Designing a minibinder against the thioesterase EntH

The target is the proofreading thioesterase EntH from Citrobacter koseri.

Target sequence: MIWKRHLTLDELNATSLNTMVAHLAIVYTRLGDDVLEAEMPVDARTHQPFGLLHGGASAALAETLGSMAGYLMTRDGQCVVGTELNATHHRAVSQGKVRGVCQPLHLGRQSQSWEIVIFDEQGRRCCTCRLGTAVMG

Starting binder sequence: SRLIRAILELPEVESVEQRGDTLTVTMRIYPLDAIGARVVMGRILKIAKSLGLEVKNFTVFYNRRIRRWQFVIRFADALALDLQ

A model of the two together, with the target as the first chain:
């Protein structure tokens, strides 16, 4: 496993309390050897005005996953700051939930690059994101 | 109290002050960032829950005057908090 910090899913999800992450009902569901996953509902909390998953909600899921994964790759005295996020939207989703899968592209001493792919309940790729982070400290 | 002692055992915690139904937890200046502070907050909330204490509300903020993260936790029952 690649993680420098060893947190449980309960600890990860506790960081979301009283924040936008909890408001969007984003829940971390798996911390694997080189992957962090989360789910987010597709409903009134995350809809855009026409009843499709808001592209900004997808970006928020990606930012959440990449920032947390970046933190998990730091030691005491270090933190990460997001520097760039891009998102390419491939497929509309109107209901159910989506699953974000975050994996590393580059893990440097001063910068990191993360890929976040968002899938619908049928496993179809709905959004592809990249988050760049700077390691501070 | 058992809660305060347990909180003070966390390496990231500098001090705990109780005023009535409220605890103010002050974190050490290093090595916390916003995410790290919230991880510690989650541990504190879990400890409080394990002791049967009901949290009414809480806030987490960076106090620029003292350059430290602080958690302010208000409990539903001040007597239950005192009896810990």
């Amino acid at each position: 496993m690649i993680w420098k910090r060893h947190l449980t899913l309960d600890e990860l999800n506790a960081t979301s309390l009283n924040t936008m992450v909890a408001h969007l009902a984003i829940v971390y569901t798996r911390l694997g050897d080189d992957v962090l996953e989360a789910e987010m509902p597709v409903d009134a909390r995350t809809h855009q005005p026409f009843g499709l998953l808001h592209g900004g909600a997808s970006a928020a899921l990606a930012e959440t996953l990449g920032s947390m994964a970046g933190y998990l790759m730091t030691r005491d005295g270090q933190c990460v700051v997001g520097t760039e996020l891009n998102a390419t939207h491939h497929r509309a989703v109107s209901q159910g939930k989506v699953r974000g899968v975050c994996q590393p592209l580059h893990l440097g001493r001063q910068s990191q690059s993360w890929e976040i792919v968002i899938f619908d309940e049928q496993g179809r790729r709905c959004c592809t994101c990249r988050l760049g982070t700077a390691v501070m400290g | 109290s058992r809660l305060i002692r347990a909180i003070l055992e966390l390496p990231e915690v500098e001090s705990v002050e109780q005023r009535g139904d409220t605890l103010t937890v002050t974190m050490r200046i290093y090595p916390l960032d916003a995410i790290g502070a919230r991880v510690v907050m989650g541990r504190i909330l879990k400890i409080a829950k394990s002791l049967g204490l009901e949290v009414k509300n809480f806030t987490v903020f960076y106090n620029r005057r003292i350059r430290r993260w602080q958690f302010v936790i208000r409990f539903a029952d001040a007597l239950a908090l005192d009896l810990q």

All structures here, and all judgments of whether binding rises, falls or holds, are computed rather than measured.

Do the substitutions Asp33 to Met, Val39 to Asn and Gly42 to Met make a better or a worse binder? A far worse one, by prediction, so the start remains the running best. Originally, the binder's loop residue Asp33 rests against target Tyr71 and Cys79, while in its second helix Val39 meets target Leu7 and Gly42 grazes Ala14. The variant has no reliable modelled placement. Lost charge, a more polar residue beside leucine and crowding at position 42 could each contribute.

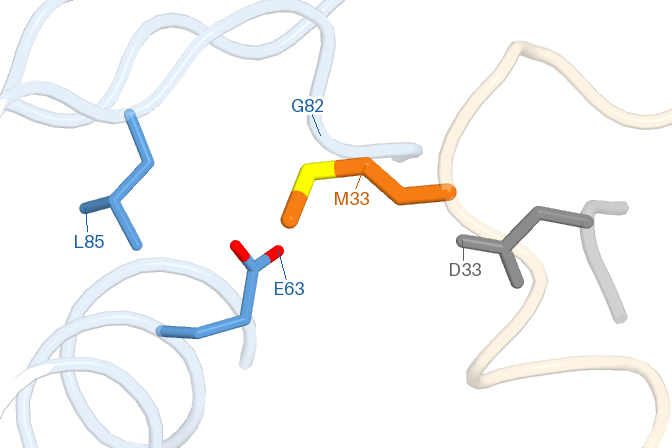
Asp33 to Met, with the old binder laid onto the new pose, the old side chain in gray, the new in orange, and target Glu63, Gly82 and Leu85 in blue. The close-ups each come from a single predicted structure, whose polar contacts are dashed; some don't hold up in repeat predictions, and the text doesn't count them.

Is combining Asp33 to Ser, Ile35 to Trp and Arg38 to Thr bad news for binding? Yes, predicted binding suffers greatly, and the set is dropped. In the binder's second helix, Ile35 nestles against target Met68 and Tyr71, and Arg38 hydrogen-bonds to the backbone of target Thr15 and Leu17. Afterwards, no dependable binding arrangement emerges. Tryptophan may be too bulky and threonine too short, but this step cannot separate their effects from the loss of Asp33.

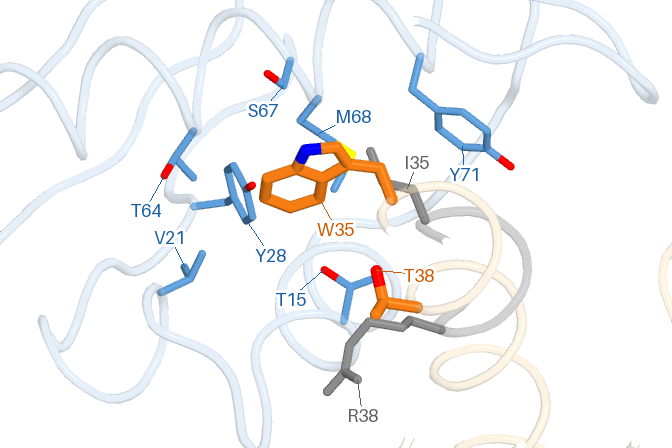
Ile35 to Trp and Arg38 to Thr, with target residues including Thr15, Met68 and Tyr71.

How does a variant with Asp33 to Leu and Leu45 to Phe compare with the running best? Its predicted affinity falls short, and it is set aside. Binder Leu33 still touches target Cys79 but loses Tyr71. Phe45, in the second helix, leans on target Leu17, which leucine only brushed, and binder Ile35 gains target Ser67. The added packing may not repay the loss of a polar group near Tyr71, and binder Glu12 now lies near the like charge of target Asp76.

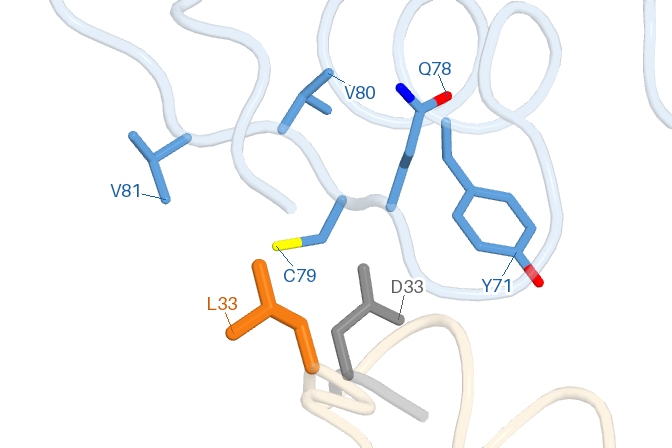
Asp33 to Leu, with target Tyr71, Gln78, Cys79, Val80 and Val81.

What would you expect Ala78 to Glu to do to binding strength, if anything? Probably nothing: the prediction is about the same, and alanine stays. This position in the binder's third helix makes no lasting target contact with either side chain. A backbone hydrogen bond appears between binder Pro31 and target Gly77, without evident benefit.

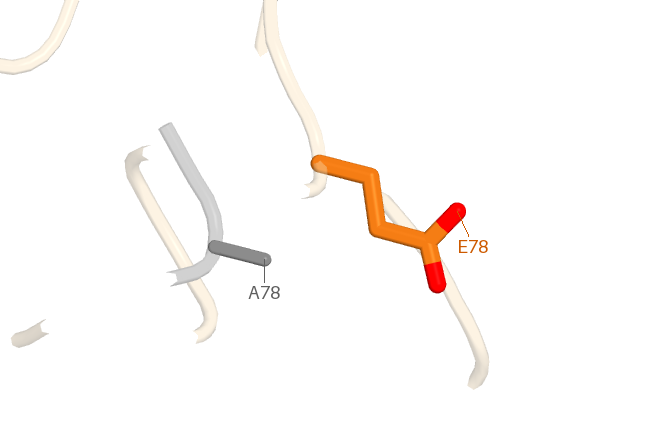
Ala78 to Glu, with no target residue near enough to draw.

If the binder carried Asn57 to Ser and Ala76 to Glu, would binding get stronger? No, it is expected to stay about the same, and neither is kept. Position 57 in the binder's third strand and position 76 in a loop have no steady target partner before or after, which may explain the indifference.

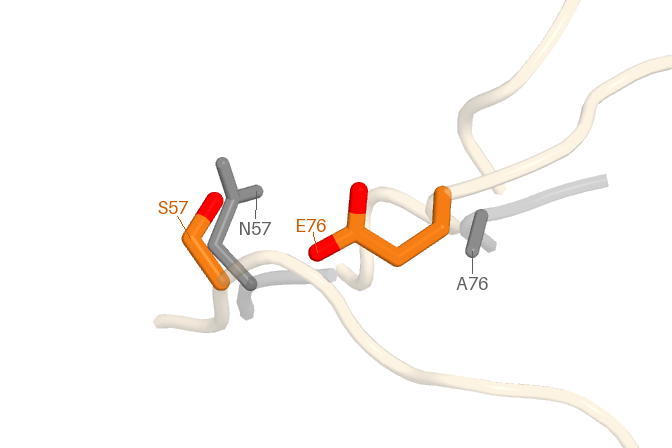
Asn57 to Ser and Ala76 to Glu, with no target residue within drawing range.

Might a variant with Arg19 to Glu, Asp21 to Asn and Lys46 to Arg bind more poorly? No; computed binding is similar, and the running best stands. Binder positions 19, in the first strand, and 21, in a loop, never settle against the target. Arg46 in the second helix forms a salt bridge with target Glu11 that lysine did not. Binder Arg43 already pairs with that glutamate, so another positive partner may add little.

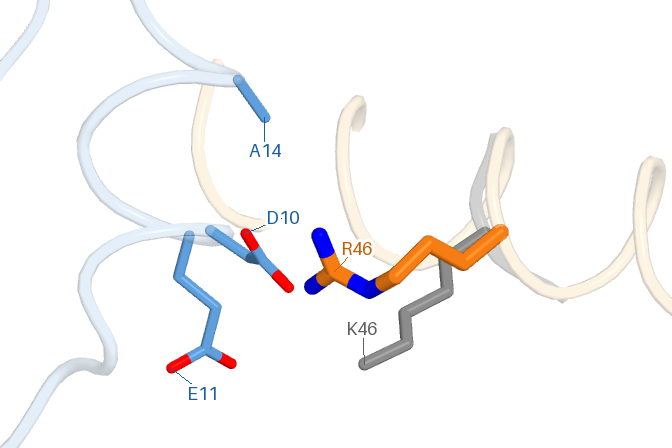
Lys46 to Arg, with target Asp10, Glu11 and Ala14.

Would you judge the binder better or worse with Ile29 to Thr and Ile47 to Leu? Better, according to the prediction, and this variant becomes the running best. Neither loop position 29 nor position 47 in the second helix holds a steady target contact, before or after. Binder Ile35 picks up target Ser67, but that also happened in a losing variant, so the contacts do not explain the gain.

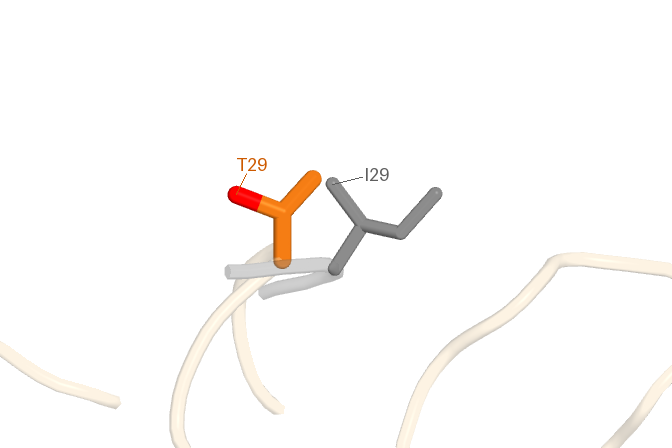
Ile29 to Thr, with no target residue close enough to show.

Does Asp33 to Phe together with Phe58 to Ser spell trouble for binding? Yes, modelled binding drops sharply, and both are discarded. In the running best, Asp33 touches target Cys79, and Phe58 in the third strand lies against target Leu17 and Asn18. The variant cannot be placed on the target with confidence. Separate patches change at once, so either substitution could be responsible.

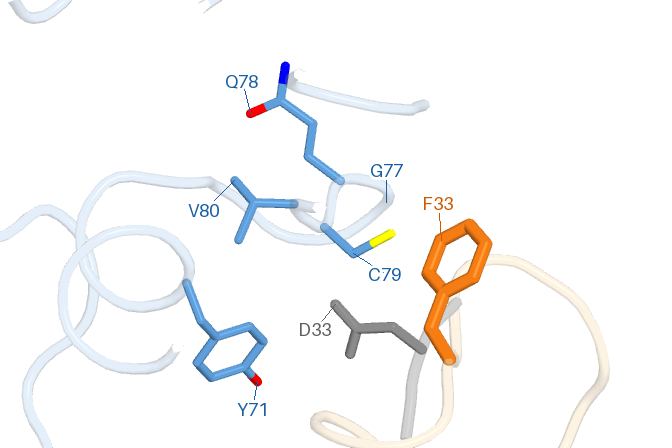
Asp33 to Phe, with target Tyr71, Gly77, Gln78, Cys79 and Val80.

Where does a variant with Glu12 to Gln, Leu32 to Arg and Gln84 to Asn stand against the running best? It comes out ahead in predicted affinity, and all three loop substitutions are carried forward. Binder Leu32 touched target Gly77 and Gln78, whereas the longer Arg32 reaches Gly77, Cys79 and Gly137. Positions 12 and 84 have no stable contact in either form.

Nearby, binder Tyr30 meets target Gly77, and binder Asp33 trades its Cys79 contact for a salt bridge with target Arg5 and a hydrogen bond to Tyr71. Binder Ile35 and Val39 lose touch with target Ser67 and Tyr71, respectively. Better polar pairing around Asp33 may underlie the gain, though no single substitution can claim it.

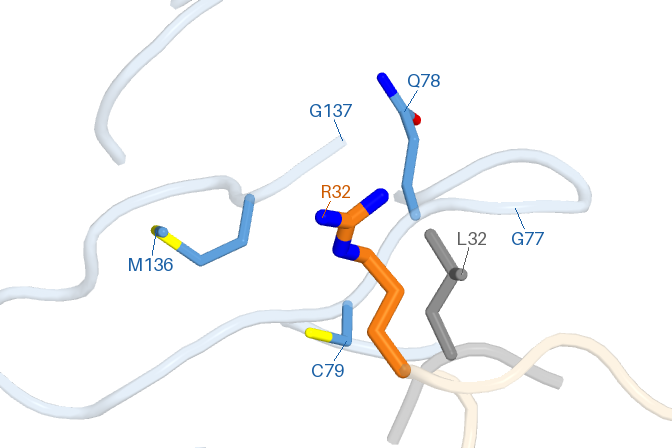
Leu32 to Arg, with target Gly77, Gln78, Cys79, Met136 and Gly137.

What effect, if any, should Gln12 to Glu and Arg32 to Asn have on binding? Probably none, as the prediction hardly moves, and the running best is retained. Binder Asn32 keeps target Cys79, gives up Gly137 and hydrogen-bonds to the backbone of Gly77, while position 12 still lacks a partner. Binder Met41 gains target Leu17, and Asp33 loses its bridge to target Arg5. Neither that bridge nor arginine at 32 seems essential.

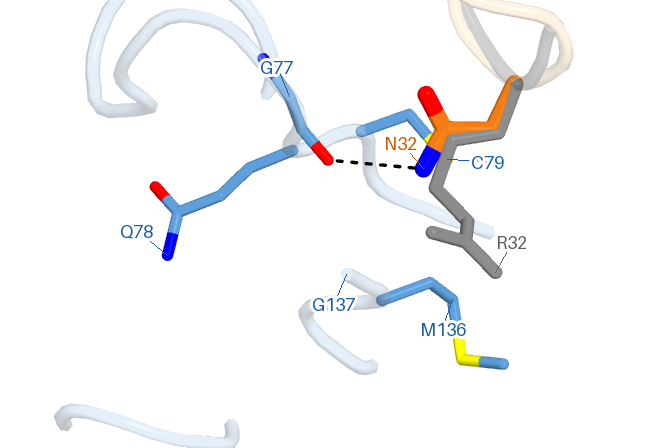
Arg32 to Asn, with target Gly77, Gln78, Cys79, Met136 and Gly137.

With Asp33 to Phe alone, would the binder hold the target more tightly? No, binding is predicted to weaken greatly, so aspartate stays. Binder Asp33 lies against target Tyr71, hydrogen-bonds to it and pairs with Arg5; with phenylalanine, no trustworthy complex is modelled. This step isolates position 33. A large nonpolar ring cannot replace those polar bonds and may not fit, an inference consistent with the poorer variants carrying Met, Ser or Leu, all of which lack the carboxylate.

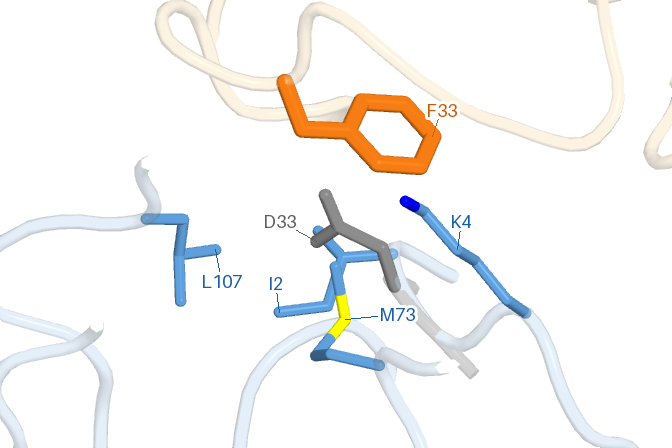
Asp33 to Phe, with the old binder laid onto the new pose and target Ile2, Lys4, Met73 and Leu107 drawn.

Should poorer binding be expected from Gly36 to Phe, Arg38 to Lys and Arg43 to Phe? Yes, far poorer binding is predicted, and none is kept. Along the binder's second helix, the Gly36 backbone hydrogen-bonds to target Tyr71, Arg38 bonds to the backbone of target Thr15 and Leu17, and Arg43 pairs with target Glu11. The variant finds no convincing position. Plausibly, Phe36 crowds the tyrosine, lysine cannot match arginine's spread of hydrogen bonds, and Phe43 forfeits the charge pair, but their shares are unknown.

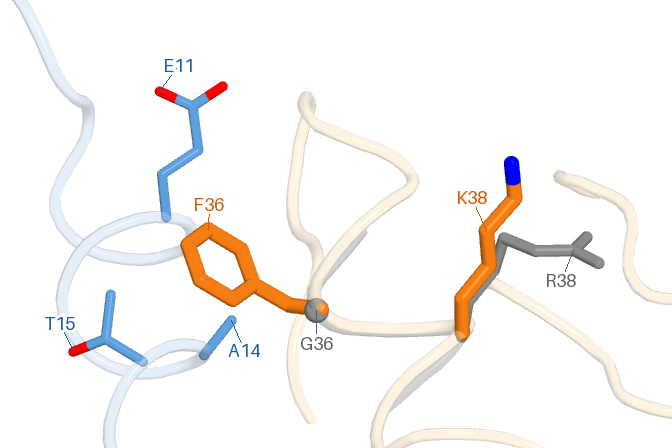
Gly36 to Phe and Arg38 to Lys, with the old binder laid onto the new pose and target Glu11, Ala14 and Thr15 drawn.

Does Thr29 to Ile yield a better or a worse binder? A slightly better one, as computed, so the restored isoleucine joins the running best. Neither residue steadily touches the target. Neighbouring binder Tyr30 shifts from target Asp76 to Gln78, and Asp33 loses its bridge to target Arg5, which leaves the small gain unexplained. The result suggests that Leu47 drove the earlier paired improvement, although it is never tested alone.

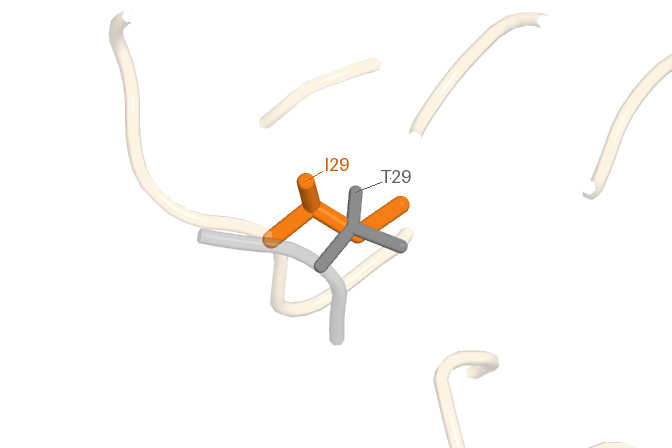
Thr29 to Ile, with no target residue near enough to draw.

Is Phe58 to Ser by itself bad news for binding? No, the predicted effect is neutral, and the running best keeps phenylalanine. Binder Phe58 rests on target Leu17 and Asn18 and makes a backbone hydrogen bond to Asn18, whereas serine only skims Asn18. Meanwhile, binder Tyr30 gains target Cys79 and Asp33 regains target Arg5, perhaps compensating. The earlier collapse with Asp33 to Phe and Phe58 to Ser therefore probably stems from position 33.

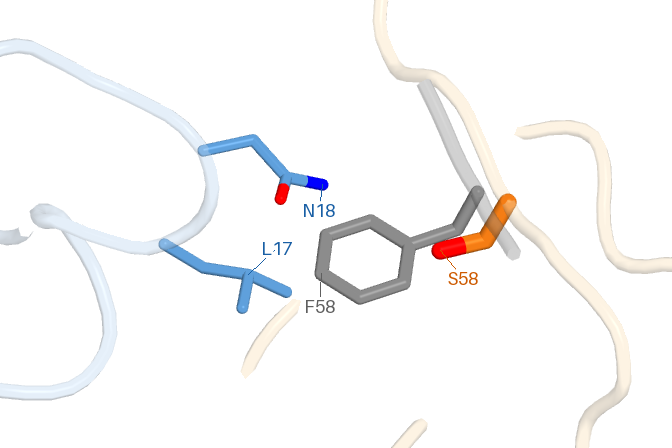
Phe58 to Ser, with target Leu17 and Asn18.

The best design overall carries Glu12 to Gln, Leu32 to Arg, Ile47 to Leu and Gln84 to Asn. It has a confidently modelled interface and is predicted to bind far better than the start.

Final sequence: SRLIRAILELPQVESVEQRGDTLTVTMRIYPRDAIGARVVMGRILKLAKSLGLEVKNFTVFYNRRIRRWQFVIRFADALALDLN

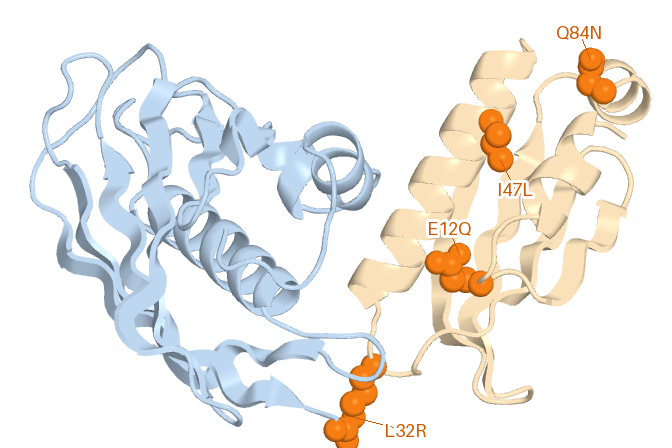
The whole final complex, with the target in pale blue, the binder in pale orange and side chains that differ from the start as orange spheres.

Against this target, the predictions most clearly favor a small, acidic aspartate at binder position 33, hydrogen-bonded to target Tyr71. They also favor preserving the contact face of the second helix: hydrophobic Ile35 against target Met68 and Tyr71, tiny Gly36 beside Tyr71, Arg38 donating hydrogen bonds to the backbone of Thr15 and Leu17, nonpolar Val39 against Leu7, and positive Arg43 opposite Glu11. These helix positions change only in groups, so their individual needs are less certain.

Binder Tyr30 against target Gly77 and Gln78, Arg32 against Met136, and Phe58 against Leu17 and Asn18 complete the final interface, though asparagine at 32 and serine at 58 appear tolerated. The predictions argue against replacing Asp33, especially with a bulky nonpolar residue, and against combinations that crowd the helix face while removing its arginines or its nonpolar contacts.